The target was a DUF1048 domain-containing protein from Saccharothrix sp. NRRL B-16348.

Target sequence: MARVKALPPDYRIVYQEVQRYFIKVGPVDLTDGTLLSGLVDFFEEGATAGKGVLELIGDDVAAFCDDLIKDSRTYADVYQESISVKPGTAEK

Starting minibinder sequence: SSKKKRLKKILKKFLKLLAKALKKLGFTVKVDGNTISVDDPEINKIATNYVELVFSDEDDVEWIAENLDWIVEKLILFVKAKLAEKKKKAN

Predicted structure:
Amino acid sequence: MARVKALPPDYRIVYQEVQRYFIKVGPVDLTDGTLLSGLVDFFEEGATAGKGVLELIGDDVAAFCDDLIKDSRTYADVYQESISVKPGTAEK
Amino acid sequence: SSKKKRLKKILKKFLKLLAKALKKLGFTVKVDGNTISVDDPEINKIATNYVELVFSDEDDVEWIAENLDWIVEKLILFVKAKLAEKKKKAN
Repeated sequence: MARVKALPPDYRIVYQEVQRYFIKVGPVDLTDGTLLSGLVDFFEEGATAGKGVLELIGDDVAAFCDDLIKDSRTYADVYQESISVKPGTAEK
Repeated sequence: SSKKKRLKKILKKFLKLLAKALKKLGFTVKVDGNTISVDDPEINKIATNYVELVFSDEDDVEWIAENLDWIVEKLILFVKAKLAEKKKKAN
């Protein structure tokens, strides 16, 4: 996490909150690294532009997180879909 | 530092719980110090990436300790979802 430690302190605090939120929610993209890597890219751009973290993302961190993953499925969604689709929903 | 030592202790606890749960799902699992390996390549990648993610910041140590069991459960849920997907493809 050297890139995160190089961020300004306000960005580091929010990054930790977002990371913890994503671990709790469990979006499927979490384990391939692209979700959090993209977040760091976004934060680096905002910091380079001289923005404070809340100026960049708004003052509702949970709403920001929900928006980031609004199109992502969760681990629970994938599992639930796998047990509900095959036996009773085959169209053919 | 004391945070680093505590993180290593919690990591060992985490890996033991994860290995136990993965063995219940039928995997061959090895825990060697601070690393875990699983006989299924896809599950091994998921498990190792998740461990690296969760234990990436020693400032998270208290949060991890307070939530250890459910963090393991989230990973197990993802593993179960992947197993179900593999069964669909194999059929």

All structures and binding outcomes described here were computed by a prediction model rather than measured.

The first mutant, L53I + F78M, was predicted to strengthen binding and became the parent sequence. In the binder's second helix, Ile53 kept leucine's packing against target Gln19, Ile23, Leu30 and Leu36 and added a backbone hydrogen bond to Gln19. In the third helix, Met78 replaced phenylalanine against target Thr31 and Tyr75. Binder Tyr50 and Val54 also reached target Ile23, suggesting a closer fit, though neither substitution could be credited alone.

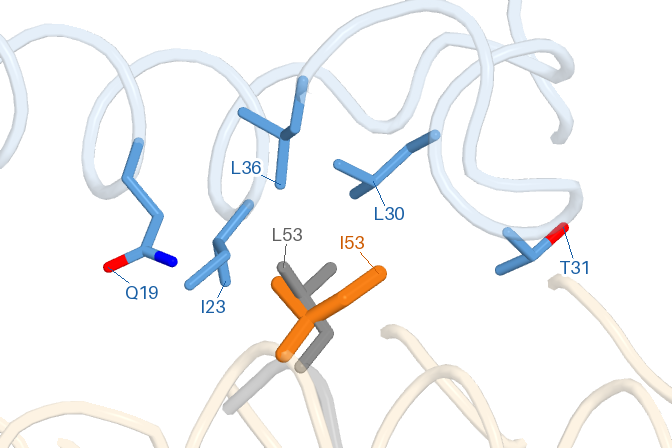
L53I beside target Gln19, Ile23, Leu30, Thr31 and Leu36, with the old side chain in gray, the new one in orange and target residues in blue. Here and below, any dashes link polar atoms that lie close in one sampled model; the description keeps to bonds found in a majority of the models.

Computed binding went down with I53L + K74Y, and the parent sequence was kept. Binder Lys74 had lain against target Lys24 and hydrogen-bonded to its backbone, which a rigid tyrosine might not manage. The mutant could not be placed reliably on the target, so either substitution may have been responsible.

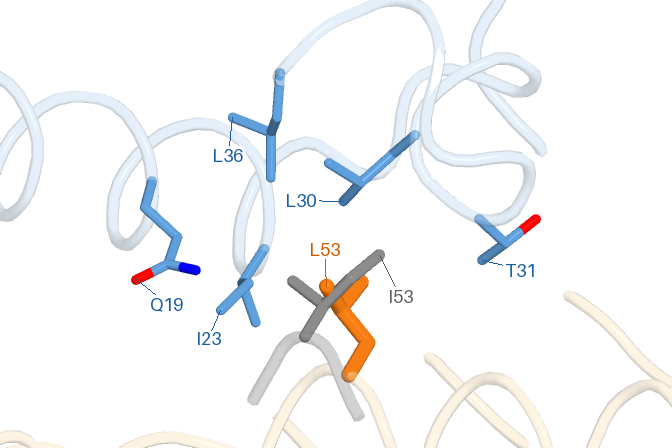
I53L with target Gln19, Ile23, Leu30, Thr31 and Leu36.

R6L + W70F was predicted to be neutral and was not adopted. Position 6, in the binder's first helix, had no consistent target contact with either residue. The smaller Phe70 kept tryptophan's contact with target Lys24 but lost Ile23. New packing of binder Asp57 on target Met1 and binder Trp63 on target Lys24 may have compensated.

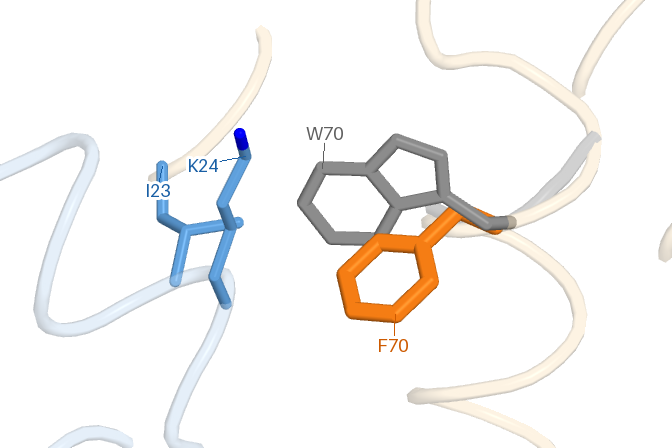
W70F with target Ile23 and Lys24.

L77F was predicted to strengthen binding greatly and joined the parent sequence. Leucine, in the binder's third helix, had rested on target Ala76 and Tyr79. Phenylalanine reached Tyr75 as well, its broad ring probably suiting this tyrosine-rich surface. Binder Glu58 and Glu85 gained salt bridges to target Lys5 and Arg73, respectively, and binder Ile46 met target Thr31, while binder Lys80 and Ala81 lost some packing.

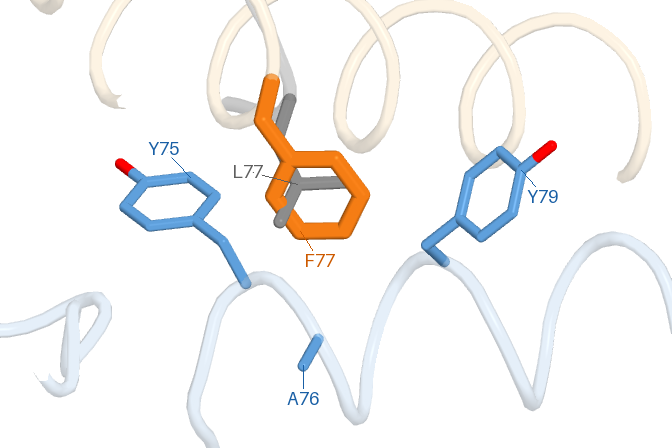
L77F with target Tyr75, Ala76 and Tyr79.

K45N + I53L was expected to hurt considerably and was dropped. Binder Lys45 had only grazed target Thr31 and Asp32, and asparagine made no lasting contact. Leu53 kept isoleucine's contacts and added target Ile23, so the contacts did not explain the decline. Removing a positive charge near Asp32 or changing the side chain's shape at 53 could have contributed.

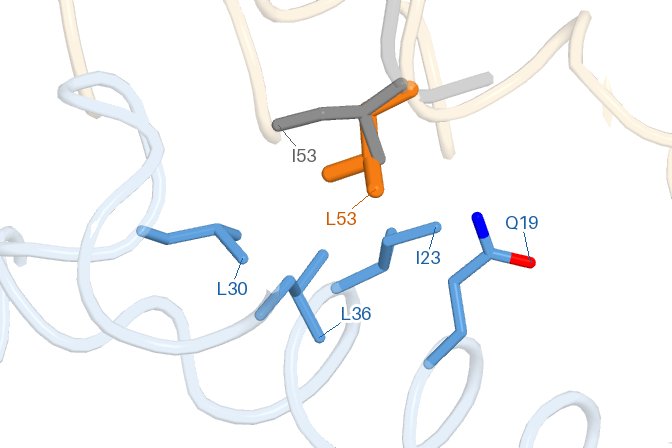
I53L with target Gln19, Ile23, Leu30 and Leu36.

Computed binding fell sharply with A81V, leaving the parent sequence unchanged. Binder Ala81 had sat against target Tyr75 and Tyr79, whereas valine touched Val78 instead. The branched side chain probably did not fit and shifted the binder. Despite new hydrogen bonds to target Gln16 and Gln19, the salt bridge from binder Glu58 to target Lys5 broke, and some packing on target Ile23 and Lys24 disappeared.

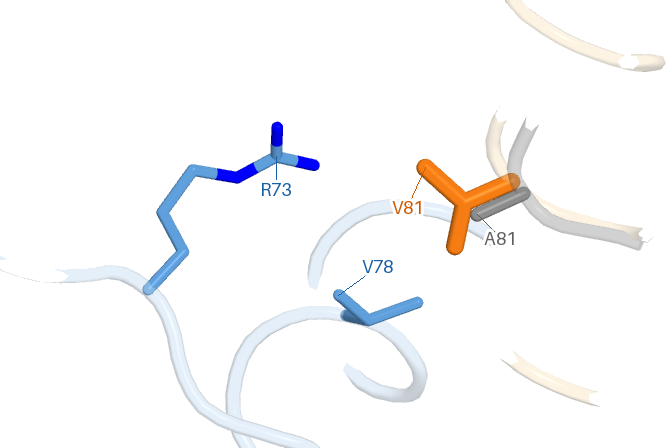
A81V with target Arg73 and Val78, the old binder laid onto the new pose.

Y50N was predicted to be strongly deleterious and was set aside. Binder Tyr50 had packed against target Ile23 and Thr31, and a short, polar asparagine probably could not cover these side chains as the ring had. No dependable bound arrangement emerged to test that explanation.

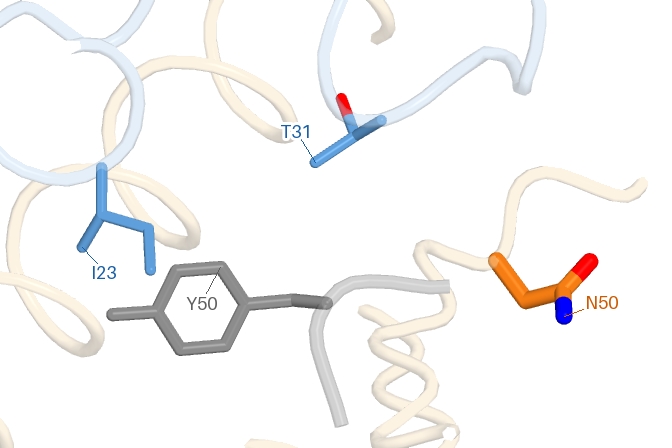
Y50N laid onto the earlier design's pose, with target Ile23 and Thr31.

I53L + A81P was expected to weaken binding severely and was not carried forward. Its position on the target was uncertain. Proline lacks the backbone hydrogen that a helix needs and may have distorted the binder where Ala81 had met target Tyr75 and Tyr79, although its effect could not be separated from that of Leu53.

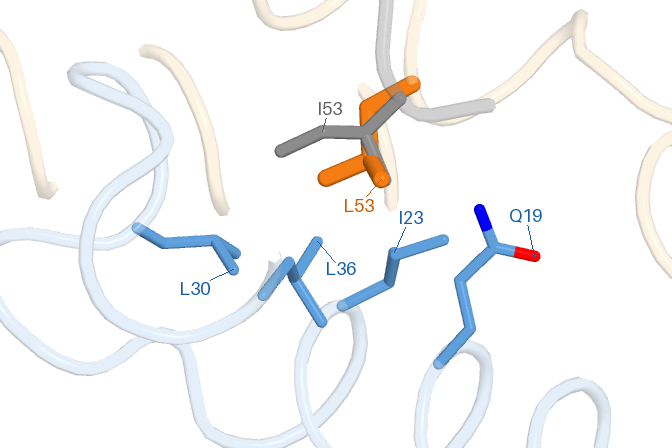
I53L with target Gln19, Ile23, Leu30 and Leu36.

With A81I, computed binding went down steeply, and the parent sequence kept alanine. The model found no convincing placement for this mutant. Taken with the valine result, this suggested that the space against target Tyr75 and Tyr79 was too tight for a branched side chain, even a hydrophobic one.

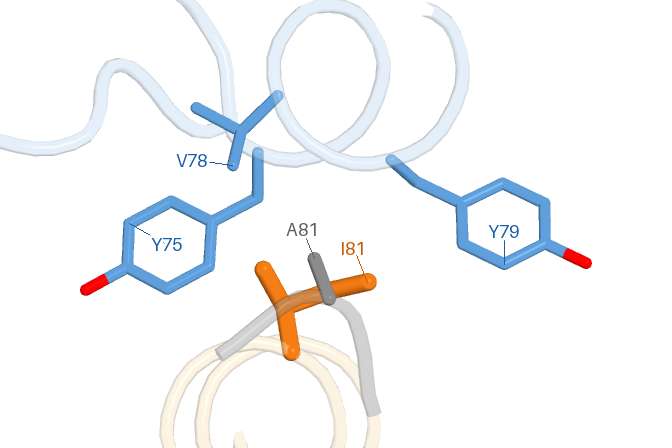
A81I with target Tyr75, Val78 and Tyr79.

I46R was predicted to weaken binding substantially and was discarded. Isoleucine, in the binder's second helix, had packed against target Thr31 and Tyr75. Arginine stayed on Thr31 and hydrogen-bonded to it but left Tyr75, which binder Lys74 now contacted. Binder Asn49, Tyr50 and Ile53 all lost some packing, suggesting that the long, charged side chain had unsettled the helix's fit.

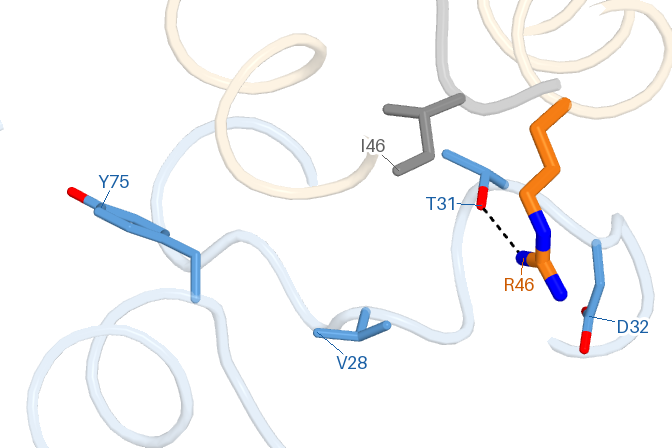
I46R with target Val28, Thr31, Asp32 and Tyr75.

S56L left computed binding essentially unchanged and was not kept. Binder Ser56 had only brushed target Met1 and Gln19, while leucine packed against Met1. The hydrogen bond to target Gln16 passed from binder Asp60 to Asp57. Extra hydrophobic contact at the very start of the target chain apparently offered little.

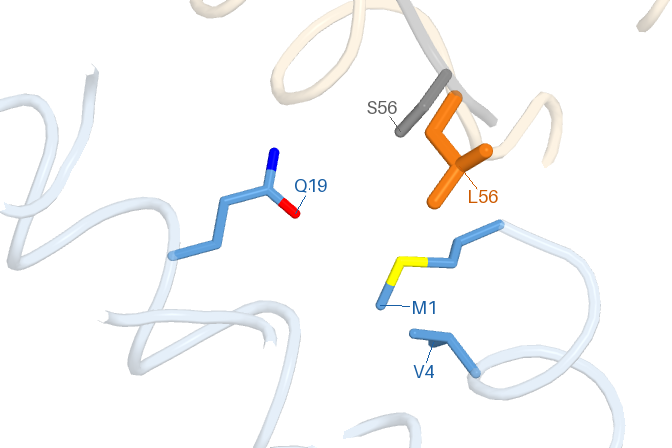
S56L with target Met1, Val4 and Gln19.

E85P was expected to hurt badly, so the parent sequence stood. Binder Glu85 had formed a salt bridge with target Arg73, packed on Val78 and made a backbone hydrogen bond with Ser82. Proline removed the charge and probably disrupted the third helix, but the modelled complex was too uncertain to show which mattered.

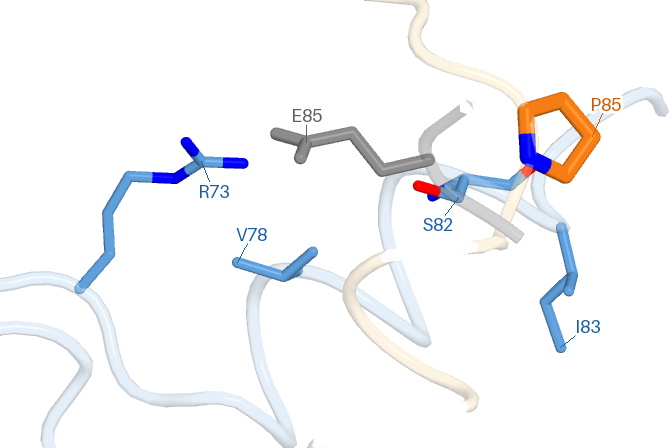
E85P laid onto the earlier design's pose, with target Arg73, Val78, Ser82 and Ile83.

Y50F + E58D was predicted to be beneficial, and both substitutions entered the parent sequence. Binder Phe50 kept the packing on target Ile23 and Thr31, suggesting that the hydroxyl was dispensable. The shorter Asp58, in a binder loop, preserved the salt bridge to target Lys5. Binder Asp57 and Lys74 gained packing on target Met1 and Ile23, respectively, while binder Asp60 lost its hydrogen bond to target Gln16. These shifts did not reveal which substitution helped.

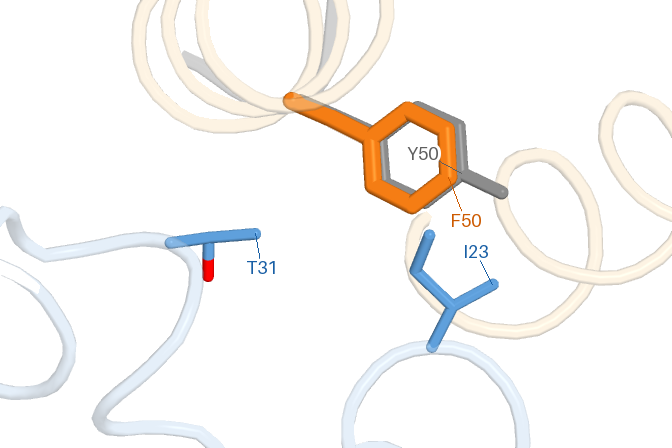
Y50F with target Ile23 and Thr31.

The predicted effect of L75G was neutral, and it was not retained. Neither leucine nor glycine at this position in the binder's third helix made regular contact with the target. That probably explained the tolerance, even though glycine tends to loosen helices and some packing on target Ile23 and Thr31 was lost.

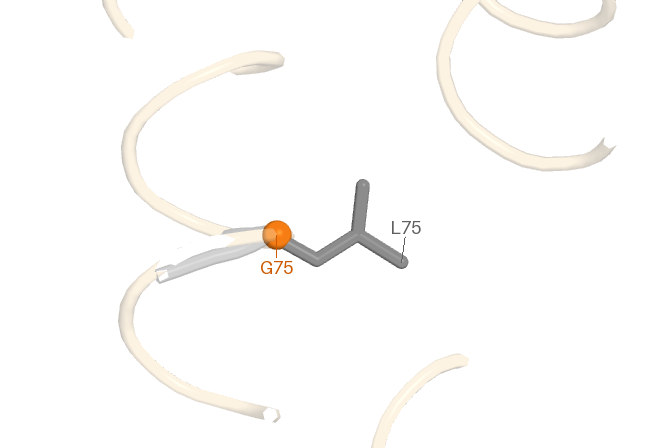
L75G, with no target residue near enough to be drawn.

Computed binding held steady with K88A, which was not adopted. Near the binder's C-terminus, Lys88 had hydrogen-bonded to the backbone of target Glu81 and packed on Ser82. Alanine kept only the packing, so this peripheral hydrogen bond seemed to contribute little.

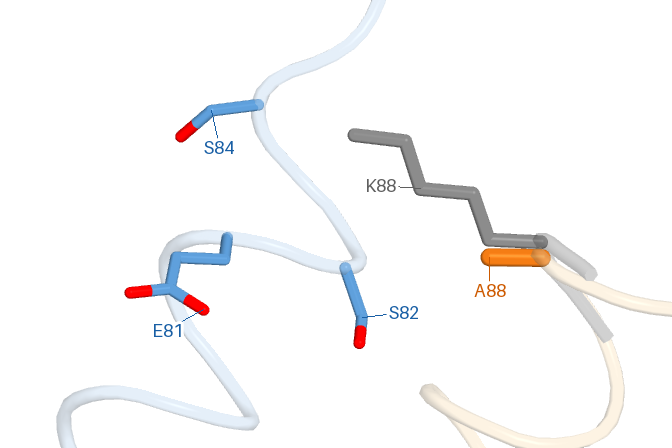
K88A with target Glu81, Ser82 and Ser84.

K45Y + D60W was predicted to be highly deleterious and was dropped. Binder Tyr45 gained packing and a backbone hydrogen bond at target Asp32. In the binder loop, Trp60 spread across target Gln16, Gln19, Arg20 and Ile23 but gave up aspartate's salt bridge to Arg20. Binder Ile53 lost target Gln19, and binder Val54 lost target Ile23. The added bulk may have displaced more useful interactions, though neither substitution was tested alone.

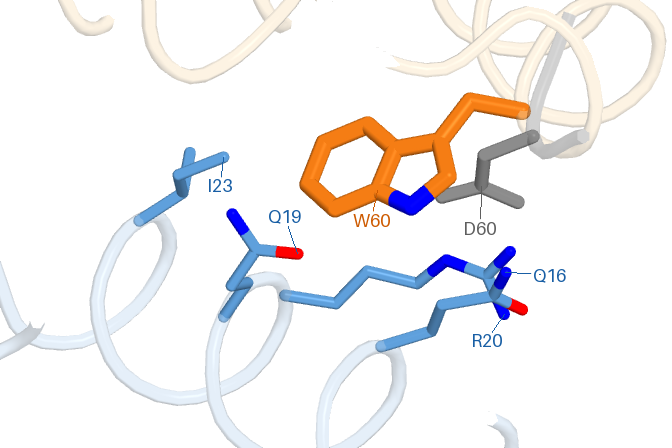
D60W with target Gln16, Gln19, Arg20 and Ile23.

A large drop in computed binding followed K45Q + F77L, and the parent sequence remained. Binder Gln45 lost even lysine's glancing contact with target Thr31 and Asp32. Leu77 held target Ala76 and Tyr79 but no longer reached Tyr75, and binder Ile46 came away from target Thr31 and Tyr75. This agreed with the earlier benefit of L77F, although Gln45 may also have played a part.

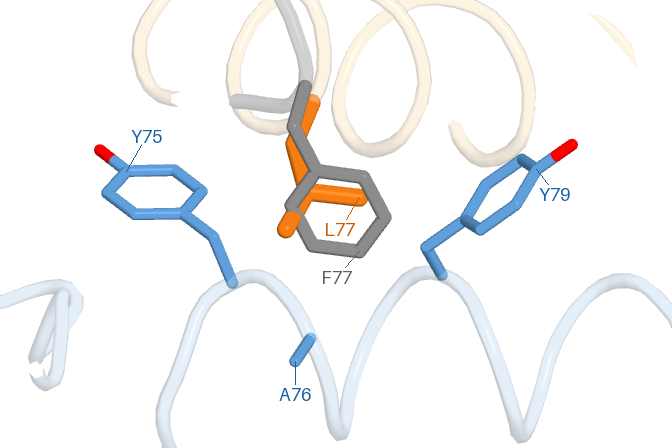
F77L with target Tyr75, Ala76 and Tyr79.

E73D was expected neither to help nor to hurt and was left out. It shortened a side chain in the binder's third helix while preserving its charge, and neither version engaged the target consistently.

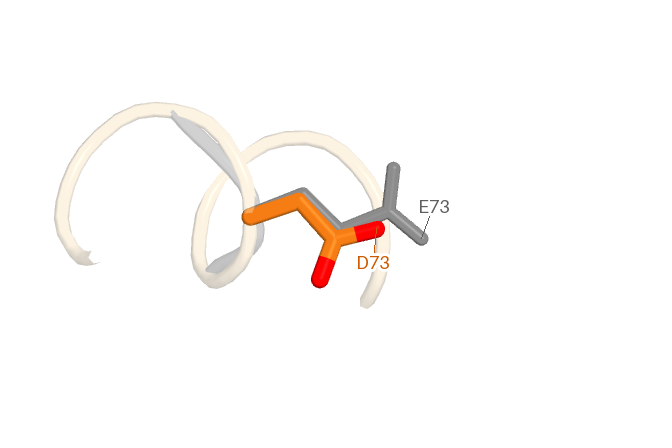
E73D, with no target residue near enough to be drawn.

F77L + A81G was predicted to weaken binding greatly and was not taken up. Binder Leu77 only skimmed target Tyr75, and binder Gly81 made just faint contact with target Tyr75, Val78 and Tyr79. Binder Glu85 also lost its hold on target Arg73 and Val78. Shrinking both side chains probably left this patch underfilled, though glycine's own share was unknown.

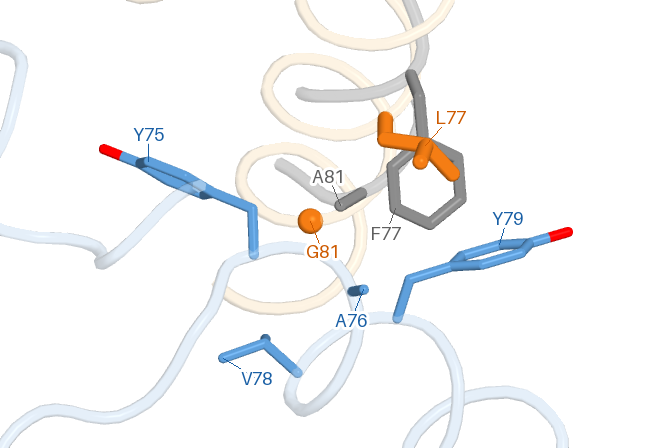
F77L + A81G with target Tyr75, Ala76, Val78 and Tyr79.

The best design overall carried Y50F + L53I + E58D + L77F + F78M. Its interface was modelled with confidence, and its predicted binding was far stronger than that of the starting design.

Final sequence: SSKKKRLKKILKKFLKLLAKALKKLGFTVKVDGNTISVDDPEINKIATNFVEIVFSDDDDVEWIAENLDWIVEKLIFMVKAKLAEKKKKAN

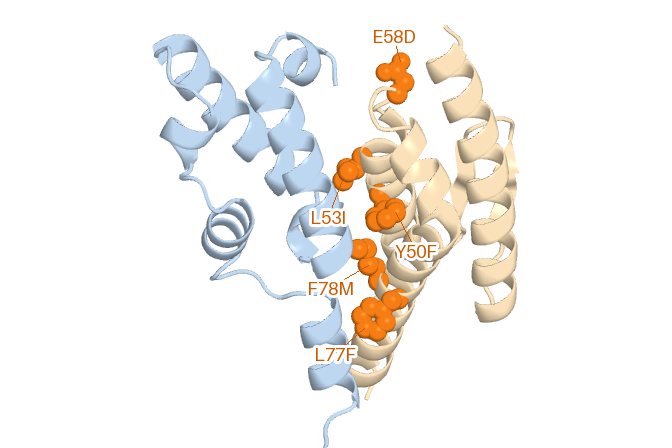
The whole final complex, with the target in pale blue, the binder in pale orange and side chains that differ from the start as orange spheres.

The predictions favored close hydrophobic packing on two regions of this target. Around target Tyr75, Ala76 and Tyr79, they preferred phenylalanine at binder position 77, the clearest single gain, and a small alanine at 81, with Met78 alongside. Around target Ile23, Leu30, Thr31 and Leu36, they favored a nonpolar residue at binder position 46, an aromatic ring at 50 and isoleucine at 53, although leucine there was only compared alongside other substitutions. Binder Val54, Trp63, Trp70 and Lys74 completed the packing around target Ile23.

The favored design also matched the target's positive charges with acidic side chains, pairing binder Asp58 with target Lys5, binder Asp60 with target Arg20 and binder Glu85 with target Arg73. The changes tried at binder positions 6, 56, 70, 73, 75 and 88 made little predicted difference. The predictions argued against branched residues at 81, arginine at 46, asparagine at 50 and proline in the third helix. Every mutant that replaced binder Lys45 also fared much worse, though each carried a second substitution.